# Nanobody substitutions at a site on a Microbacteriaceae VOC family protein

A helix-borne phenylalanine marks this site on the target, a VOC family protein from Microbacteriaceae. A charged loop follows it, and the strands of the site present aromatic, histidine and glutamate side chains. All structures and binding effects described here come from a computational model, and none is measured.

Target sequence: MSSVPYLFFDGRAREALTFYRGVFGGELELHTLEEFGRSDGSPEAIAHGALSGSVAIFAADEHGAELRMDGLVLALLGAADAVTTAAWFRRLADGGTVTDPLQERPWGDHDGQVMDRFGVRWLLGHSG

Starting nanobody (VHH) sequence: EVQLVESGGGVVQPGGSLRLSCAASGFTGSILDVYWYRQAAGIERELIASINFEGRTRYVDSVKGRFTISRDNSENTMYLQMNSLRAEDTGLYYCAAIILLIRPSGGVRAGPYWGQGTLVTVSS

In silico complex, binder last:
């Protein structure tokens, strides 16, 4: 079992999870406030959203939420083969900032870092 | 398979109390958000209380101060304590929950599940 990031946004959870499905693939479930009869936000806001598959991410909308990743990175090390990892890295970088290019290290593995368009910081890597 | 089963309904006099339970079973994982609804005859189902995974509760005005939602994560059981019951509280009470599932394959997903309801009758 591994941990799953649960990201909180102030109205952008659908946009973010849709983006991550485009990056990683998988199945996306979105449940709105309206679905549960909640009135503590926009009816289209996300009460709970889940991307499952190769990469799992949860997200929801909460009024006043501010996503900050200072001193935190989400790591996908050995989560896929080299070709897939490189594709994920490129897709995460679309609209974002590459902070350390995906590159071979002296010990033979590859890794890189990218901050995506939502401010989420990623470390991706693979062997050989 | 995931099941939510409500219990604790019954007949009670005005001013009385009941404690409803919602037991969740048939999964490996945890319960995230919990909702309680009531449905009176001829009326649309109404969300009356909720508690999220952080313990933050919300209530509609008609039950605030009288009803308390709570949960026991060790027993996968959710509760609705109903005090100072009134005739207008009569109806079918449902729980719903967002449940995190850990699949045998190691995959993780979360989605909503609904109970079938328990009847509460407040008779004068």
């Amino acid at each position: 079992m591994s941990s799953v990031p649960y990201l909180f946004f102030d109205g952008r959870a659908r946009e973010a999870l849709t983006f991550y499905r485009g990056v990683f693939g998988g199945e996306l479930e979105l449940h709105t406030l309206e679905e549960f009869g909640r009135s503590d936000g926009s009816p289209e806001a996300i009460a709970h959203g889940a991307l499952s598959g190769s990469v799992a991410i949860f997200a929801a909308d909460e009024h006043g939420a501010e996503l900050r990743m200072d001193g935190l990175v989400l790591a996908l090390l050995g989560a896929a083969d080299a070709v897939t990892t490189a594709a994920w890295f490129r897709r995460l970088a679309d609209g974002g900032t590459v902070t350390d290019p995906l590159q071979e290290r002296p010990w033979g593995d590859h890794d890189g870092q990218v901050m995506d368009r939502f401010g989420v910081r990623w470390l991706l890597g693979h062997s050989g | 398979e995931v099941q939510l089963v409500e219990s604790g309904g019954g007949v009670v006099q005005p001013g009385g109390s009941l404690r409803l339970s919602c037991a969740a079973s048939g999964f490996t994982g945890s319960i995230l958000d919990v909702y309680w609804y009531r449905q009176a005859a001829g009326i649309e189902r109404e969300l009356i209380a909720s508690i999220n995974f952080e313990g933050r509760t919300r209530y509609v005005d008609s039950v605030k101060g009288r009803f308390t939602i709570s949960r026991d994560n060790s027993e996968n059981t959710m509760y609705l304590q109903m005090n100072s019951l009134r005739a207008e509280d009569t109806g079918l009470y449902y729980c719903a929950a967002i449940i995190l599932l850990i699949r045998p394959s190691g995959g993780v997903r979360a989605g909503p599940y609904w109970g079938q309801g328990t009847l509460v009758t407040v008779s004068s």

Residues are numbered sequentially along each chain, without an antibody numbering scheme. In the starting model, the phenylalanine, target F36, lies against binder Y35, Y37, I98 and P112. The binder's CDR2 loop faces target F8, D40 and E62, while CDR3 reaches target E29, H48 and F58. Each variant is built from and compared with the reference, the best design up to that point.

1. F to V at position 53, in CDR2, scores above the starting design. The phenylalanine contacts target F8, whereas the smaller valine rests against both Y6 and F8, suggesting that a compact branched group fits these rings more easily. Binder N52 also gains a hydrogen bond to target E62, and binder A110 trades packing on target H48 for a backbone hydrogen bond. This variant becomes the reference.

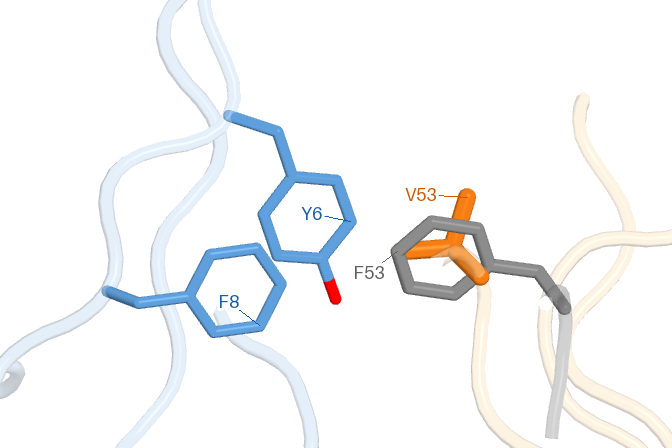
F to V at position 53, with the old side chain in gray, the new one in orange, and target Y6 and F8 in blue. In every panel, a dashed line is a polar contact in that particular model; a bond that most other predictions lack is treated as absent in the text.

2. With P to L at position 112, in CDR3, computed binding goes down sharply. The proline sits against target H31 and F36, but the leucine variant cannot be placed reliably on the target. Proline's compact ring and restricted backbone may help shape the loop here, and it is kept.

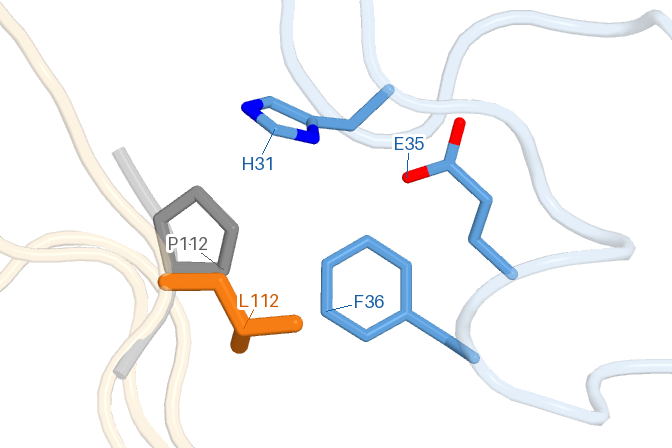
P to L at position 112, beside target H31, E35 and F36.

3. R to K at position 58 in CDR2, together with R to N at position 109 in CDR3, scores far below the reference. Binder R58 forms salt bridges with target D40 and E62, and binder R109 with target E29. The variant yields no dependable binding geometry. Disturbed charge pairing is plausible, although the loss cannot be assigned to either substitution. Both arginines stay.

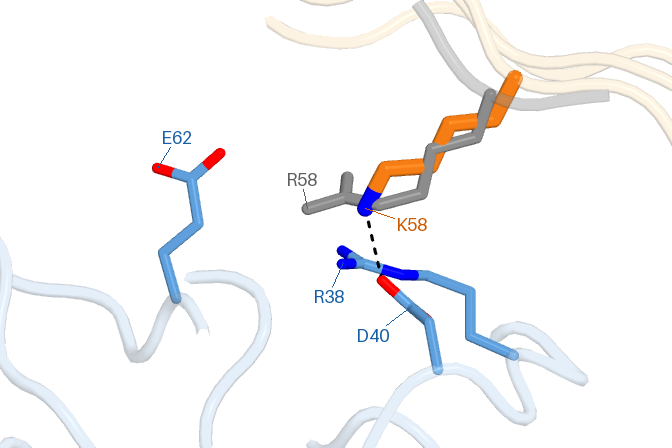
R to K at position 58, with target R38, D40 and E62.

4. Predicted affinity falls steeply with Y in place of P at position 112, and the reference stands. The model finds no convincing arrangement to replace the proline's contacts with target H31 and F36. An aromatic side chain thus fares like the aliphatic leucine, which suggests that hydrophobic bulk cannot stand in for proline's size or backbone shape.

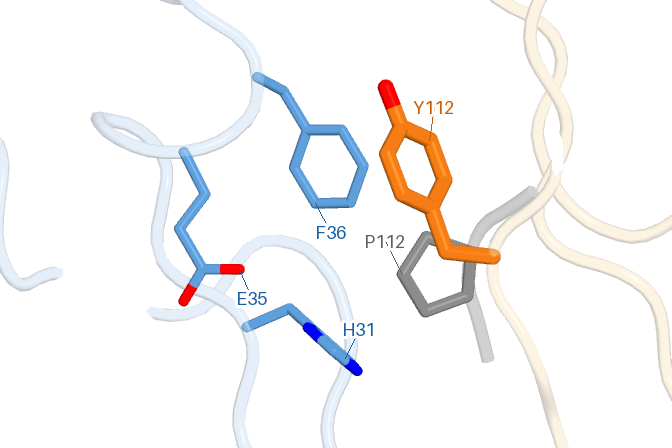
P to Y at position 112, shown with target H31, E35 and F36.

5. I to M at position 98 and A to S at position 110, both in CDR3, make the modelled interaction much weaker. In the reference, binder I98 contacts target F36 and H48, while binder A110 lies against target F58 and bonds to target H48 through its backbone. The variant's placement is uncertain. Methionine's flexibility or serine's polarity could be responsible, and neither is retained.

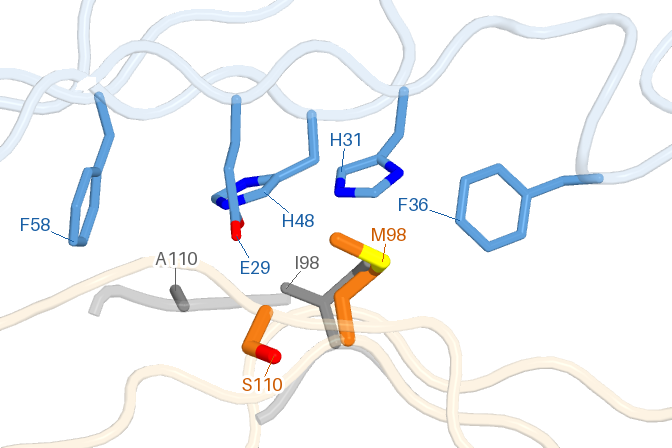
I to M at position 98 and A to S at position 110, overlaid on the earlier design's pose, with target E29, H31, F36, H48 and F58.

6. R to Q at position 109 scores below the reference and is set aside. The arginine's salt bridge to target E29 disappears, and the neutral glutamine finds no lasting partner, suggesting that positive charge is useful here. Binder R58 also loses its bridge to target E62, and binder W114 its contact with target F36.

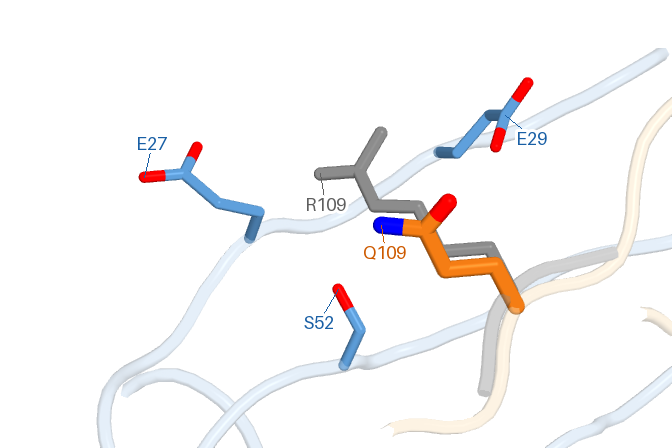
R to Q at position 109, near target E27, E29 and S52.

7. For L to I at position 32, in CDR1, computed binding goes down by a wide margin. The leucine only grazes target Y6, yet the isoleucine variant has no well-defined pose. The contacts do not explain so large an effect. Leucine remains.

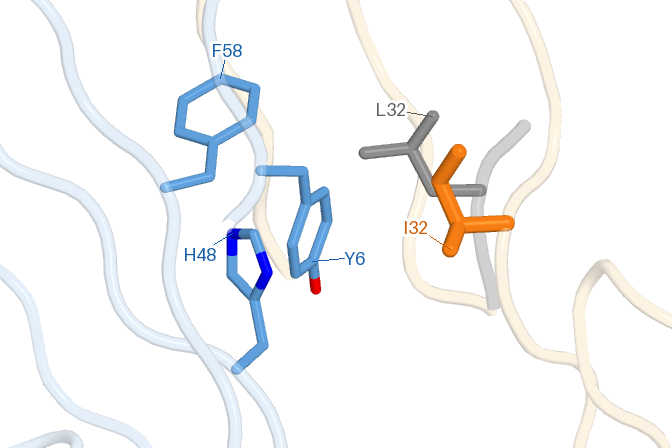
L to I at position 32, with target Y6, H48 and F58.

8. With E to R at position 54, in CDR2, predicted affinity rises. Both side chains lie against target F8, but arginine adds a salt bridge to target E62, so the gain probably reflects a better charge match. Elsewhere, binder Y35 gains a hydrogen bond to target R38 and binder A110 regains packing on target H48, while binder R58 gives up its bridge to target E62. R54 is carried forward.

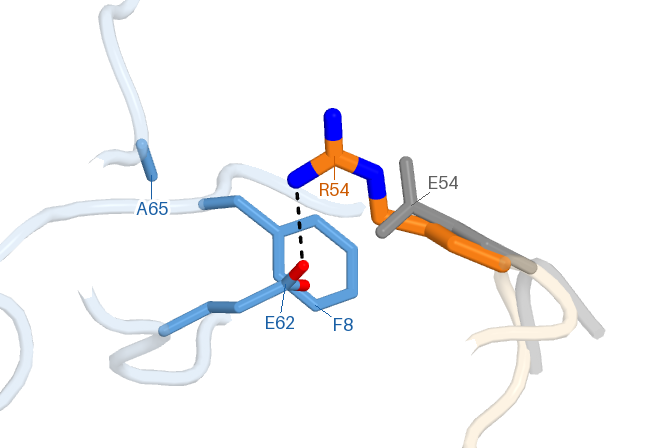
E to R at position 54, beside target F8, E62 and A65.

9. R to K at position 109 leaves computed binding about the same, and the reference is kept. Lysine only brushes target E29, where arginine forms a salt bridge, and binder A110 loses its packing on target H48. Set against the glutamine result, this suggests that a nearby positive charge matters more than the bridge itself.

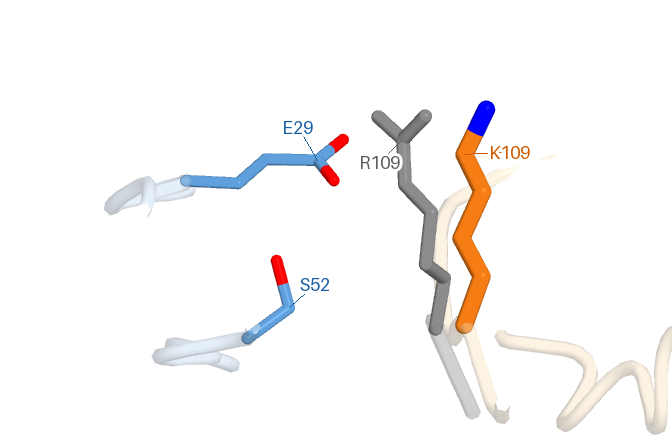
R to K at position 109, with target E29 and S52.

10. When R to V at position 54 is combined with R to S at position 56, both in CDR2, the modelled interaction gets weaker. Valine still touches target F8, but neither new residue pairs with target E62, and serine loses the hydrogen bond to the backbone of target H63. Binder R58 resumes its bridge to target E62, apparently without making up the deficit. The two effects are not separated, and the variant is dropped.

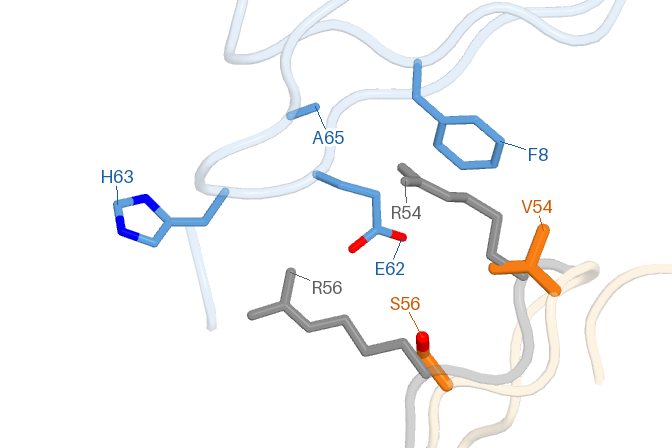
R to V at position 54 and R to S at position 56, with target F8, E62, H63 and A65.

11. Y to E at position 35 in CDR1, paired with R to G at position 56, scores far below the reference and is not adopted. The tyrosine contacts target F36 and R38 and hydrogen bonds to the latter, while the arginine pairs with target E62. No reliable complex emerges for the variant. Loss of the aromatic ring, the charge pair or both may be the cause.

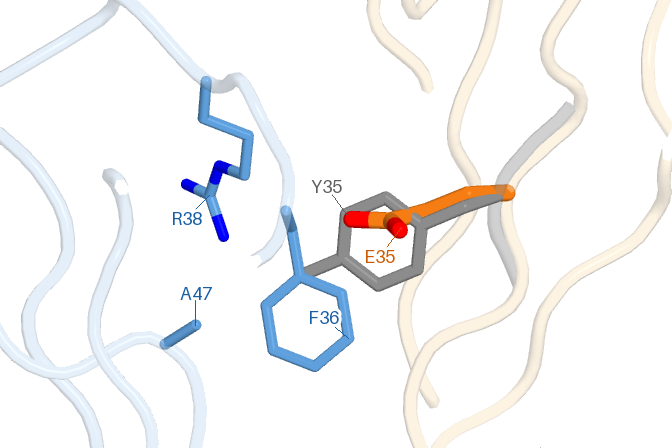
Y to E at position 35, superimposed on the earlier design's pose, with target F36, R38 and A47.

12. With N to Y at position 52 and R to H at position 58, both in CDR2, predicted affinity holds roughly level. Position 52 exchanges its hydrogen bond to target E62 for packing and a hydrogen bond with target R38. Histidine makes no steady contact, losing the salt bridge to target D40 but also removing a like charge near target R38. These changes may offset one another, and the reference is unchanged.

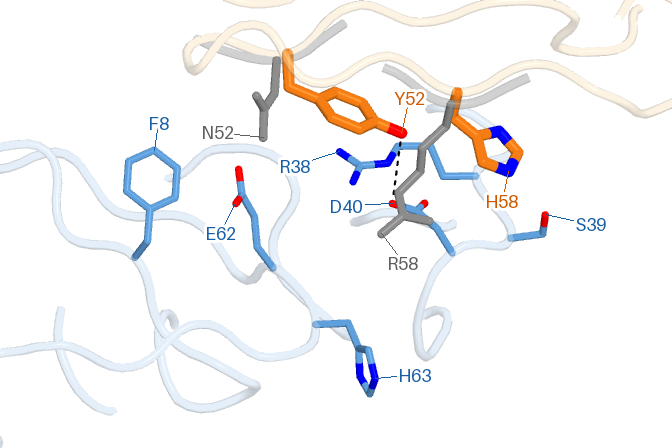
N to Y at position 52 and R to H at position 58, among target residues including R38, D40 and E62.

13. V to I at position 108 and A to H at position 110, both in CDR3, make the modelled interaction stronger. Isoleucine leaves valine's contact with target V4 and only skims target E29. Histidine keeps alanine's packing on target H48 and F58, hydrogen bonds to target H48, and bonds through its backbone to target E29. Binder G111 gains backbone hydrogen bonds to target E29 and H31, and binder I98 replaces P112 against target H31. The contacts suggest better anchoring of the loop, although neither substitution is tested alone. Both enter the reference.

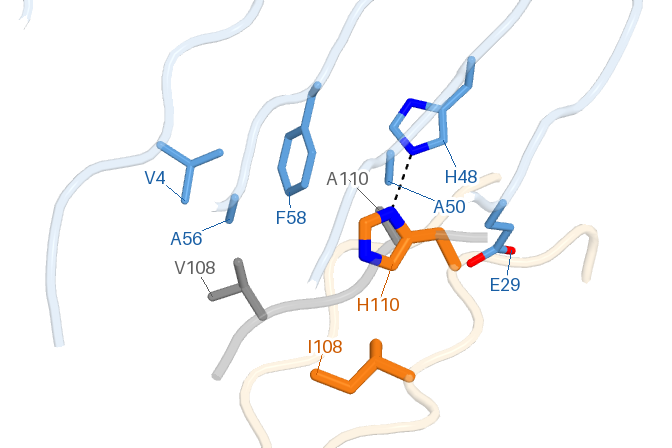
V to I at position 108 and A to H at position 110, with target residues including V4, E29, H48 and F58.

14. R to K at position 109, now between I108 and H110, scores about level with the reference. Arginine here rests against target E29 without a salt bridge, and lysine does the same. Either long, basic side chain appears to serve, and arginine is retained.

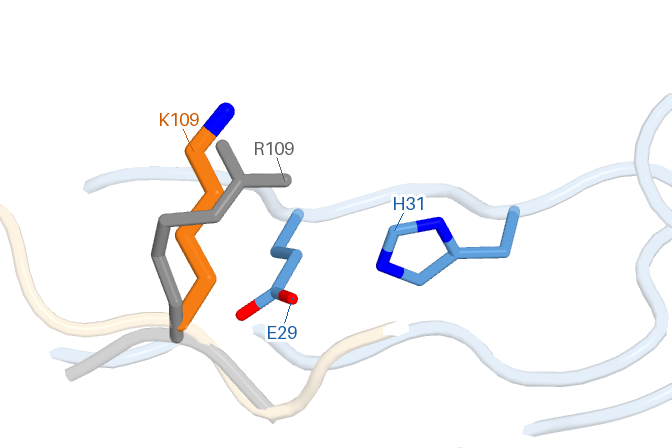
R to K at position 109, beside target E29 and H31.

15. With I to R at position 108 and H to Q at position 110, computed binding goes down. Arginine gains a hydrogen bond to the backbone of target S2. Glutamine still touches target H48 but loses the hydrogen bond to it and the contact with target F58, and its backbone bond shifts from target E29 to H31. Binder G111 also loses its backbone bonds. Looser anchoring may explain the result, which belongs to the pair, and neither substitution is kept.

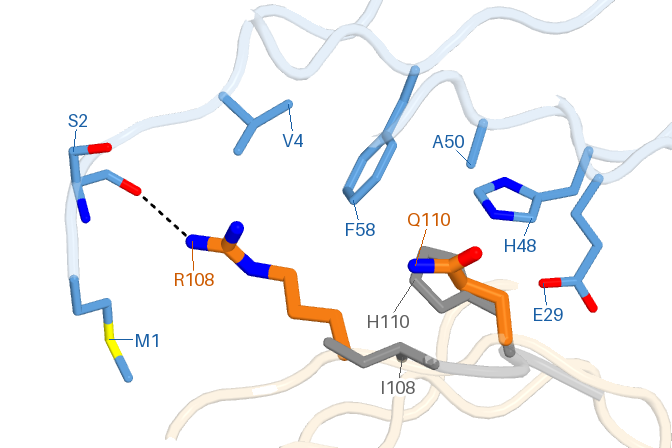
I to R at position 108 and H to Q at position 110, with target residues including S2, E29, H48 and F58.

The best design overall is variant 13, which carries V53, R54, I108 and H110. It scores far above the starting nanobody, and its interface is predicted with moderate confidence.

Final sequence: EVQLVESGGGVVQPGGSLRLSCAASGFTGSILDVYWYRQAAGIERELIASINVRGRTRYVDSVKGRFTISRDNSENTMYLQMNSLRAEDTGLYYCAAIILLIRPSGGIRHGPYWGQGTLVTVSS

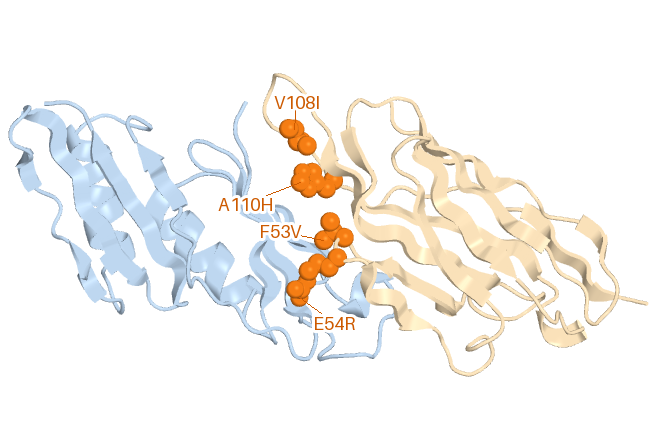
The final complex, with the target in pale blue, the binder in pale orange, and the side chains that differ from the start as orange spheres.

Against this target, the predictions favor a binder that surrounds target F36 with aromatic and compact hydrophobic side chains, here Y35, Y37, I98 and P112. In CDR2, they favor a small branched residue at 53 against target Y6 and F8, and arginines at 54 and 56 facing target E62. In CDR3, they favor a basic residue at 109 near target E29, and histidine at 110, introduced with isoleucine at 108, against target H48 and F58. The backbone of binder H110 and G111 then hydrogen bonds to the strand bearing target E29 and H31.

The same predictions argue against a bulky residue at binder position 112, isoleucine at 32, an acid at 54 and loss of the positive charge at 109. Replacing binder Y35, R56 or I98 also looks risky, although that evidence comes only from paired substitutions.